# Fitting a helical minibinder to an acylphosphatase

This site asks a binder to solve several chemical problems at once. Oily and aromatic side chains lie beside charged ones, while nearby loops expose backbone groups that give up their hydrogen bonds to water when covered. The target is acylphosphatase from Ligilactobacillus saerimneri, and its partner is an 85-residue minibinder with four helices. All structures and binding outcomes here are computed predictions, not measurements.

Target sequence: MSLWDKLRAKFALPADYELQTPNLPHFNPNAPIIRQECFFSGQVQGVGFRFQTAELAQQLSLTGWVKNLDDGRVQAVFQGPSDKIAFIKKALAQRPYIKITHITSRKLAVIPDEHVFEPRY

Starting binder: SKEELVRSARILLRILRKSKEPDVESLELIKEFFERLEELGDKSEEFKRLKISLGAVFYRVAEYLKENFPEFKDETEEFFRKRLF

Backbone model:
């Protein structure tokens, strides 16, 4: 039985089921491009924070990376429009099972050759 | 087929992002999709994004199951530690 067959059976999907495009808020196309390093404290490791950050950053076309630190914090570097960086921090704070208690941030110089956002180890 | 797998994975992700009470079968299904994508070995950004999305949903479903089913054994970190992006 194919994975499609398992999926249809479990969720009782019609044969003509269609995906809908997710909606993102409107962003200012003229927002300045910045680079920001963030340190997230709280319940941020072991709860999918790196994967959810990477997923949302990719949807927003931000570049950079995210990794767990040995001290229990998560470090992230975001590059892209300033309003999208503000949005991703707010959106992550609202996700279930993620509990951000503190964020420290500093501005970094923008770099020209970064094209992806990915989780690191 | 590869195209069917990709389409099906996206449908699974959409359904589970909206699900308030996912079950163990939902978690196992995410595992199967992730493993099938790995078996194909495609290095495209599309496959990479799908695996990242499956990981995000997997963690959320695992946390729900851990919170609501005392006998649930959470192996999420172990599952992903052995699977590189």
């Amino acid at each position: 039985m194919s994975l499609w067959d398992k999926l249809r059976a479990k969720f009782a999907l019609p044969a003509d089921y269609e995906l809908q495009t997710p909606n993102l808020p409107h962003f200012n196309p003229n927002a300045p491009i910045i680079r920001q390093e963030c340190f997230f404290s709280g319940q941020v490791q072991g709860v999918g924070f790196r994967f959810q950050t990477a997923e949302l950053a990719q949807q927003l076309s931000l570049t950079g990376w995210v990794k767990n630190l040995d001290d229990g914090r998560v470090q992230a570097v975001f590059q892209g429009p300033s309003d999208k960086i503000a949005f991703i921090k707010k959106a992550l704070a609202q996700r279930p099972y993620i509990k951000i208690t503190h964020i420290t941030s500093r501005k970094l110089a923008v770099i020209p050759d970064e094209h992806v956002f990915e989780p690191r180890y | 087929s590869k195209e069917e797998l990709v389409r099906s994975a996206r449908i699974l992700l959409r359904i589970l992002r909206k699900s308030k009470e996912p079950d163990v079968e939902s978690l196992e299904l995410i595992k199967e999709f992730f493993e099938r994508l790995e078996e194909l070995g495609d290095k495209s950004e599309e496959f990479k994004r799908l695996k990242i999305s499956l990981g995000a949903v997997f963690y959320r479903v695992a946390e729900y199951l851990k919170e609501n089913f005392p006998e649930f054994k959470d192996e999420t970190e172990e599952f992903f530690r052995k699977r590189l992006f």

Each mutant is made from the current lead and compared with it, beginning with the starting binder. Mutations always refer to the binder.

## 1. p.Tyr59Leu

Evaluate p.Tyr59Leu: is the predicted binder better, worse or equivalent? Worse.

In helix 3, Tyr59 lies against the target's Gly46, Val47, Gly48 and Phe51. The leucine mutant cannot be placed reliably, so its contacts are unknown. A flat ring probably covers this glycine-rich loop better than a shorter, branched side chain.

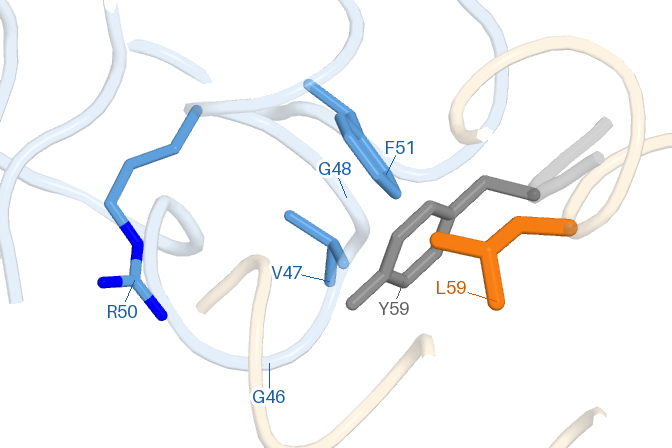
p.Tyr59Leu beside target Gly46, Val47, Gly48 and Phe51, with the old side chain gray, the new one orange and target residues blue. Only one of the repeated predictions is pictured each time, with dashes for its possible hydrogen bonds; the description keeps to bonds found in a majority of the models.

## 2. p.Arg17His

Give a verdict on p.Arg17His: is modelled binding tighter, looser or the same? About the same, so arginine stays.

Arg17, in helix 1, forms a salt bridge with target Glu55, whereas histidine makes no lasting contact. The bridge appears to add little, perhaps because water competes for both charges.

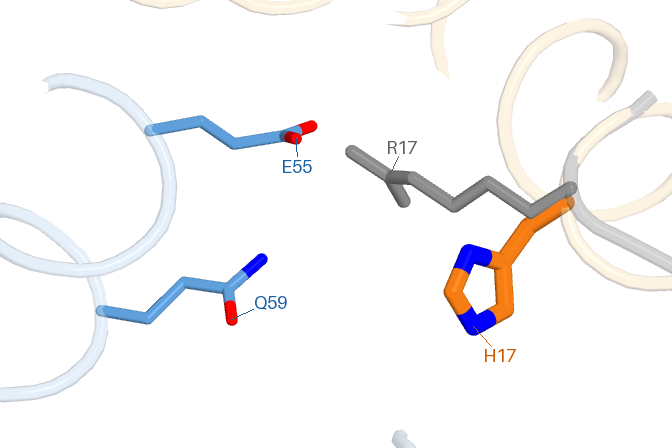
p.Arg17His with target Glu55 and Gln59.

## 3. p.Tyr59Trp

Is p.Tyr59Trp predicted to make the binder less effective? Yes, less effective.

Tyrosine's fit against target Gly46 to Gly48 and Phe51 again gives way to an uncertain binding arrangement. Tryptophan is aromatic but bulkier. Since leucine also loses ground, the site seems to prefer tyrosine's particular size and shape, and Tyr59 stays.

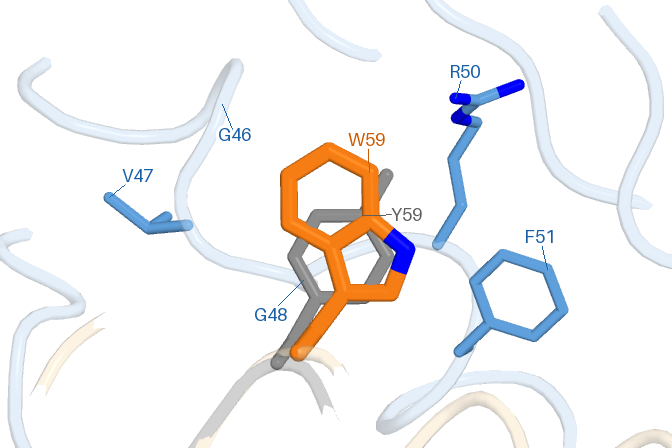
p.Tyr59Trp with target Gly46, Val47, Gly48 and Phe51.

## 4. p.Arg14Gln

Assess p.Arg14Gln: is the computed binder better, worse or equivalent? Far better, and it becomes the current lead.

Arg14, in helix 1, rests on target Leu19 and hydrogen-bonds to the backbone of Gln20. Glutamine keeps both interactions, packs against Gln20 and adds a hydrogen bond to target Tyr17. Binder Lys18 also gains a hydrogen bond to Gln20. The shorter side chain, whose amide can both donate and accept hydrogen bonds, probably matches this loop more closely.

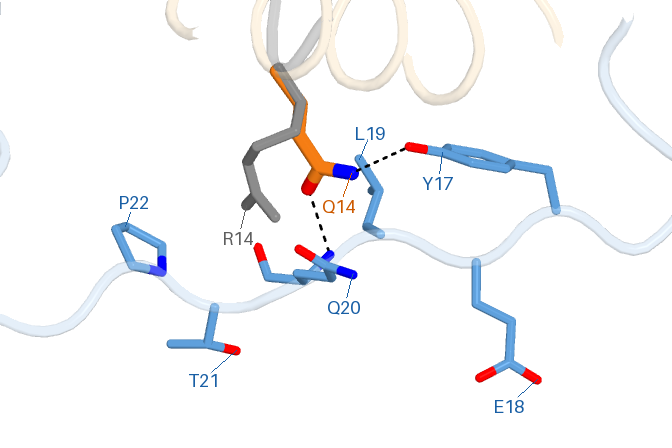
p.Arg14Gln beside the target stretch from Tyr17 to Pro22.

## 5. p.Phe33Thr

What is the verdict on p.Phe33Thr: tighter, looser or unchanged predicted binding? Tighter, so the mutation is carried forward.

Both side chains reach from helix 2 to target Leu3, but the surroundings adjust. Binder Ser8 switches from target Trp4 to Leu3, and binder Glu32 leaves Leu3. Binder Gln14 gains a hydrogen bond to the backbone of target Glu18, while binder Leu29 meets target Lys10. Removing the bulky ring may let the target's first helix settle more comfortably.

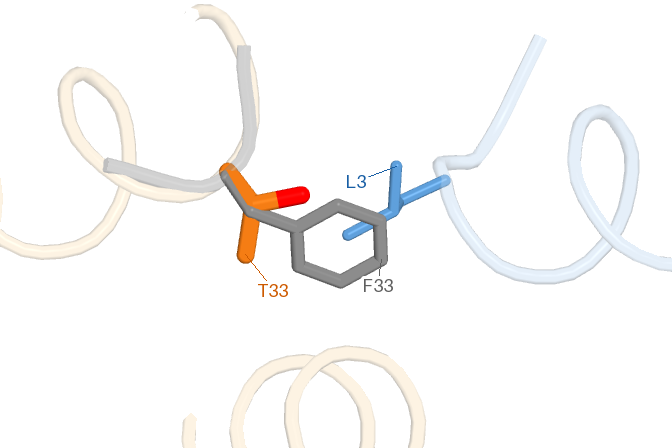
p.Phe33Thr with target Leu3.

## 6. p.Arg10Lys

Does p.Arg10Lys render the modelled binder less effective? No, about equally effective, and the current lead stands.

Either residue at this helix 1 position leans on target Leu19. Both offer a hydrocarbon stalk beneath a positive tip, which is probably enough for this contact.

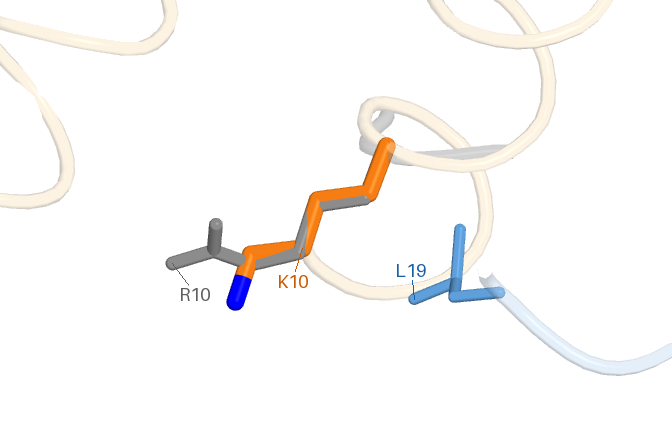
p.Arg10Lys with target Leu19.

## 7. p.Arg60Gln

Evaluate p.Arg60Gln: is a better, worse or equivalent binder expected? Roughly equivalent, so Arg60 remains.

Arginine in helix 3 packs against target Pro96 and Tyr97, which glutamine only grazes. Binder Gln14 also loses its bond to the backbone of target Glu18. These contacts seem to contribute little here.

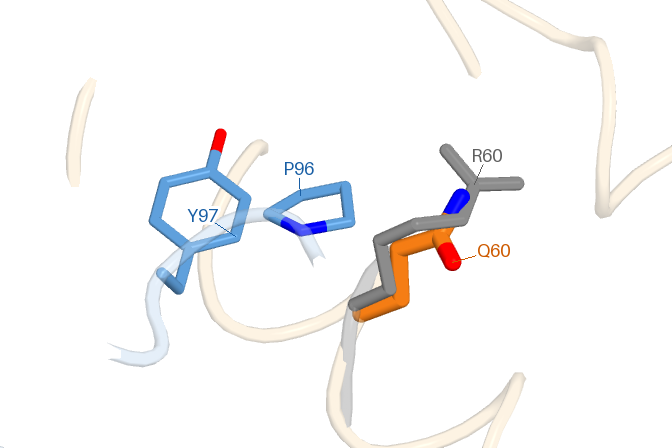
p.Arg60Gln with target Pro96 and Tyr97.

## 8. p.Glu67Gln

Give a verdict on p.Glu67Gln: is computed binding tighter, looser or the same? Much the same, and the mutation is not kept.

Glu67, in helix 3, hydrogen-bonds to target Tyr97. Glutamine packs against that residue instead, and binder Ile52 loses touch with target Pro119. Neither the charge nor the hydrogen bond appears essential.

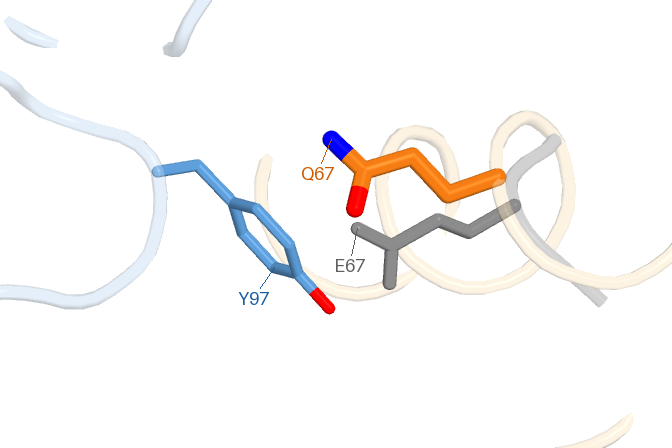
p.Glu67Gln with target Tyr97.

## 9. p.Arg17Glu

Is p.Arg17Glu expected to leave the binder less effective? Yes, far less effective.

The salt bridge to target Glu55 is replaced by negative charges close together. Binder Ile11, Gln14 and Arg60 lose contacts with target Leu7, Glu18 and Tyr97, respectively, although binder Glu77 gains a salt bridge to target Arg50. Because histidine is tolerated, repulsion is a likelier cause than the missing bridge. Arg17 stays.

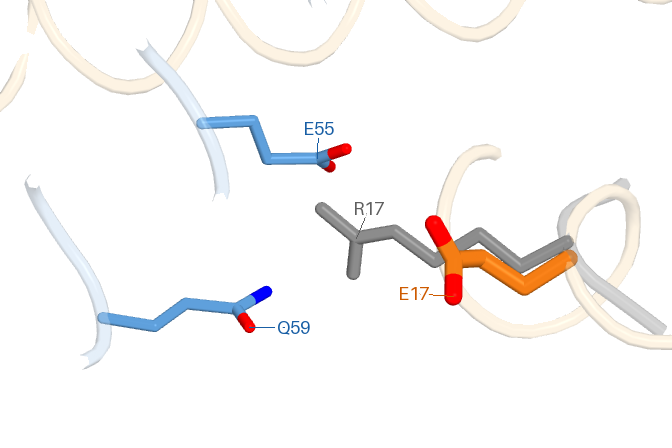
p.Arg17Glu with target Glu55 and Gln59.

## 10. p.Ser8Gln

Assess p.Ser8Gln: is the predicted binder better, worse or equivalent? Far worse, so serine is retained.

Ser8, in helix 1, sits against target Leu3, whereas glutamine reaches Trp4 and Leu7. Binder Ile11 loses target Leu7, and binder Gln14 loses its bond to the backbone of target Glu18. The longer polar side chain probably crowds an oily patch and displaces better packing.

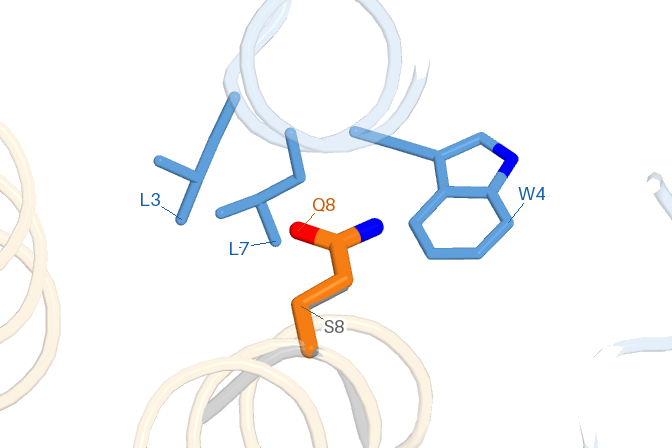
p.Ser8Gln with target Leu3, Trp4 and Leu7.

## 11. p.Leu84Gly

What is the verdict on p.Leu84Gly: tighter, looser or unchanged modelled binding? Tighter, making this mutant the current lead.

Leu84, in the binder's terminal loop, has no persistent target contact, and glycine merely brushes target Tyr121. The contacts do not explain the gain, though a more flexible tail might help.

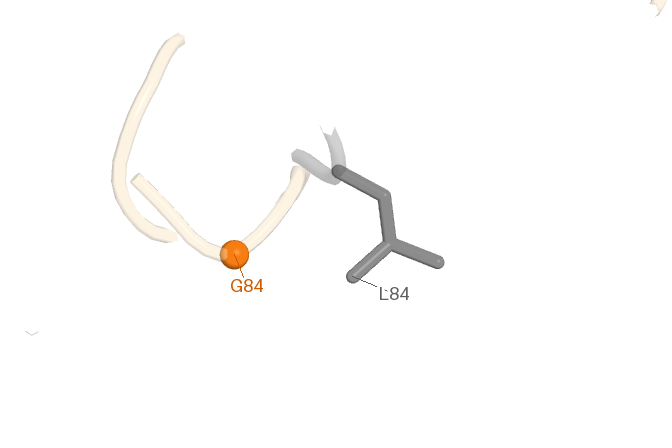
p.Leu84Gly with the old binder laid onto the new pose and no target residue near enough to draw.

## 12. p.Arg49His

Does p.Arg49His reduce the binder's predicted effectiveness? No, it is about equally effective, and Arg49 stays.

Both residues pack from helix 3 against target Gln58. This neutral, polar partner seems to need neither arginine's full reach nor its positive charge.

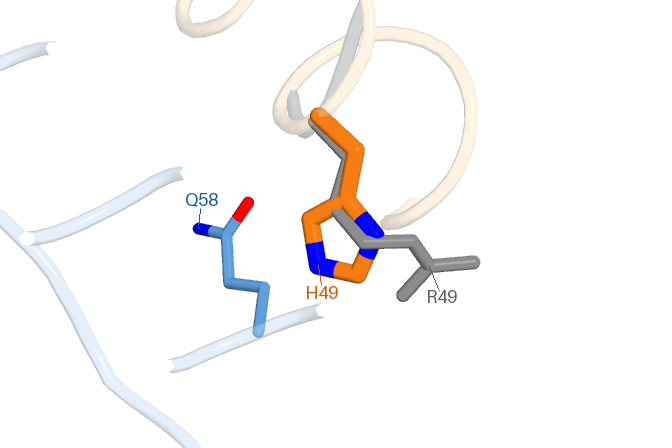
p.Arg49His with target Gln58.

## 13. p.Glu25Gln

Evaluate p.Glu25Gln: is the modelled binder better, worse or equivalent? About equivalent, leaving the current lead in place.

Glu25, in helix 2, lies against target Lys10 and forms a salt bridge with it. Glutamine preserves the packing and supplies a neutral hydrogen bond, apparently an adequate substitute.

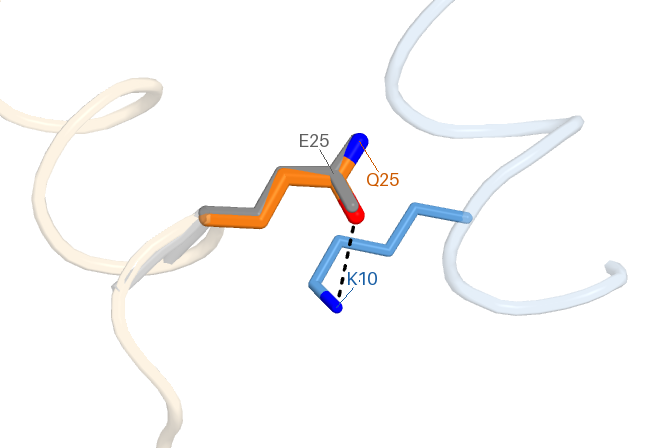
p.Glu25Gln with target Lys10.

## 14. p.Gln14Arg

Give a verdict on p.Gln14Arg: is predicted binding tighter, looser or the same? Far looser, so Gln14 stays.

Arginine still touches target Leu19 and Gln20, but the hydrogen bonds to Tyr17 and the backbones of Glu18 and Gln20 disappear. Binder Lys18 also loses its bond to Gln20, while binder Arg7 gains packing against target Trp4. This reversal supports the idea that glutamine's value lies in its hydrogen bonds.

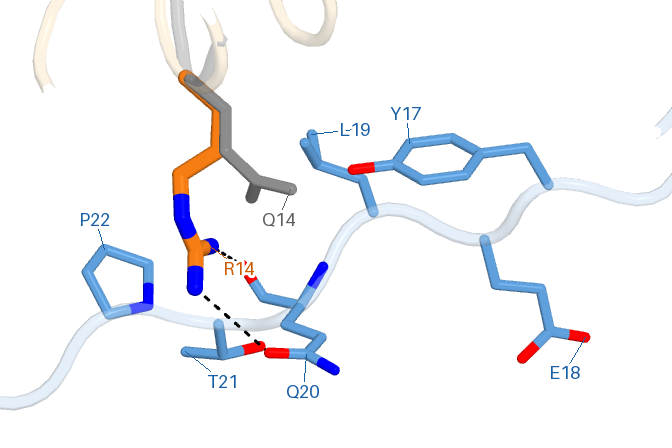
p.Gln14Arg beside the target stretch from Tyr17 to Pro22.

## 15. p.Glu63Phe

Does p.Glu63Phe render the computed binder less effective? No, about equally effective, and it is not carried forward.

Glu63, in helix 3, rests against target Tyr97. Phenylalanine keeps that contact and reaches target Val47, but binder Glu67 loses its hydrogen bond to Tyr97. The gain and loss may cancel, or both may be minor.

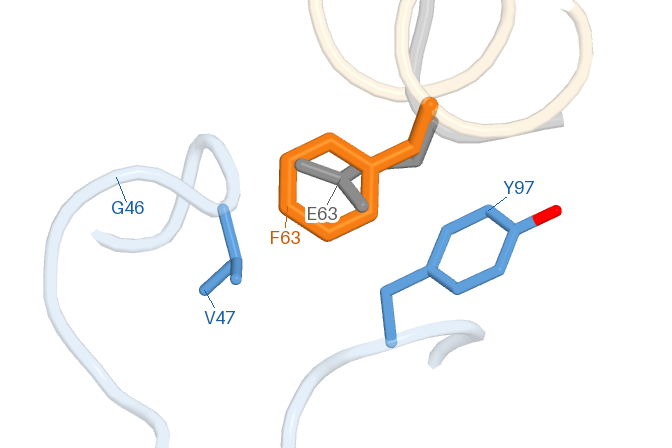
p.Glu63Phe with target Gly46, Val47 and Tyr97.

## 16. p.Glu25Tyr

Assess p.Glu25Tyr: is a better, worse or equivalent binder predicted? Roughly equivalent, so Glu25 remains.

Tyrosine gives up the salt bridge to target Lys10 but still lies against it. Glutamate, glutamine and tyrosine all share this packing, which suggests that the charge pairing is optional.

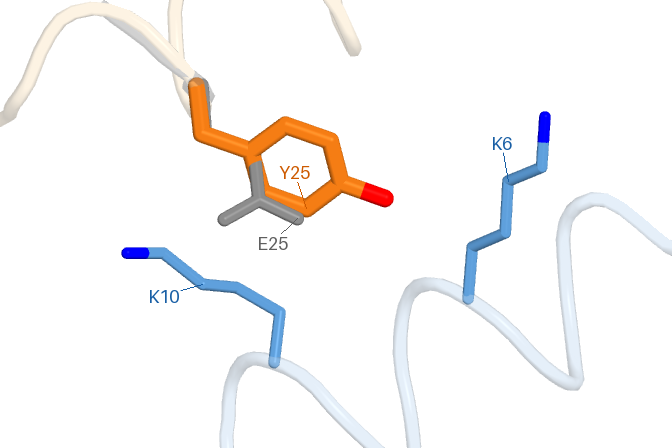
p.Glu25Tyr with target Lys6 and Lys10.

## 17. p.Ser53Lys

What is the verdict on p.Ser53Lys: tighter, looser or unchanged computed binding? Looser, and the current lead stands.

Ser53, in helix 3, touches target Glu55 and hydrogen-bonds to it. Lysine keeps only the packing, forming no salt bridge despite its opposite charge, and binder Leu16 loses target Phe11. The spacing probably suits a short hydroxyl side chain better than a long charged one.

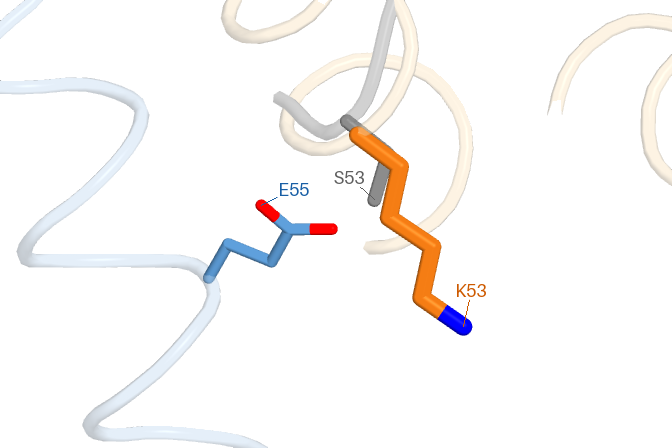
p.Ser53Lys with target Glu55.

## 18. p.Phe80Ile

Is p.Phe80Ile predicted to make the binder less effective? Yes, far less effective.

Phe80, in helix 4, packs against target Phe51. With isoleucine, no dependable arrangement of the complex emerges. The smaller, branched side chain may fail to replace the ring contact or may disturb the binder's own packing. Phe80 stays.

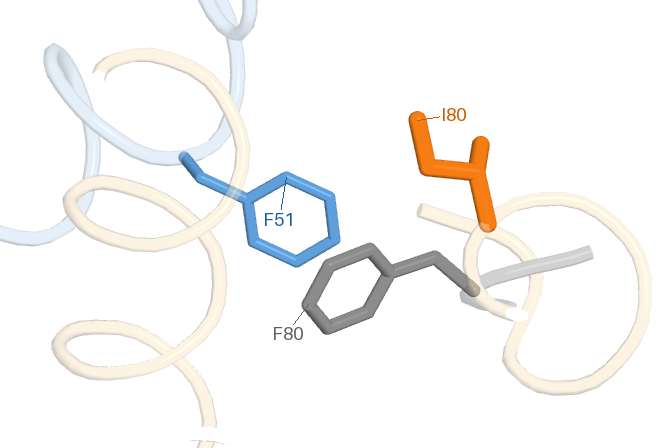
p.Phe80Ile with target Phe51.

## The resulting design

The best design overall is p.Arg14Gln/p.Phe33Thr/p.Leu84Gly, which is predicted to bind far better than the start and has a confidently modelled interface.

Final binder: SKEELVRSARILLQILRKSKEPDVESLELIKETFERLEELGDKSEEFKRLKISLGAVFYRVAEYLKENFPEFKDETEEFFRKRGF

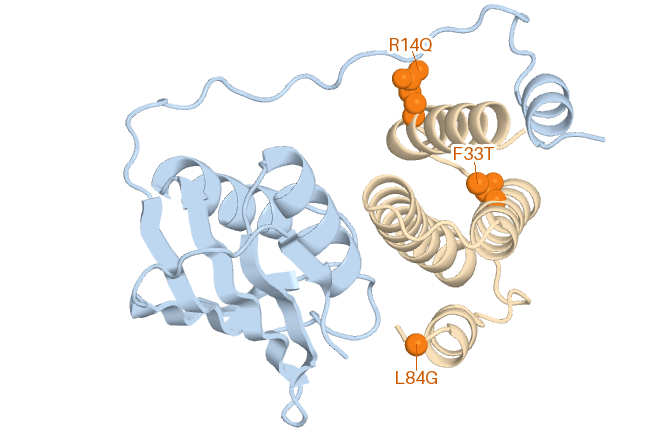
The whole final complex, with the target pale blue, the binder pale orange and side chains that differ from the start as orange spheres.

## What this target wants from a binder

The predictions favor aromatic rings around target Phe51: tyrosine at binder position 59, which also covers the glycine-rich loop, and phenylalanine at 80. Binder Ile52, Ala56 and Phe85 complete this patch, while Ile11, Leu12, Ile15 and Leu16 meet the oily residues near the target's amino terminus. These supporting positions are not varied, so their importance is inferred from contacts alone.

The favored polar partners are glutamine at binder position 14, for the target's Tyr17 to Gln20 loop, and serine at 53, for target Glu55. Beside target Leu3, compact residues fare better, with serine at 8 and threonine at 33. Glycine is preferred at 84 for unclear reasons. Binder positions 10, 25, 49, 60, 63 and 67 tolerate the replacements tried.

The predictions argue against a negative charge at binder position 17, arginine at 14, long side chains such as glutamine at 8 or lysine at 53, leucine or tryptophan at 59, and isoleucine at 80.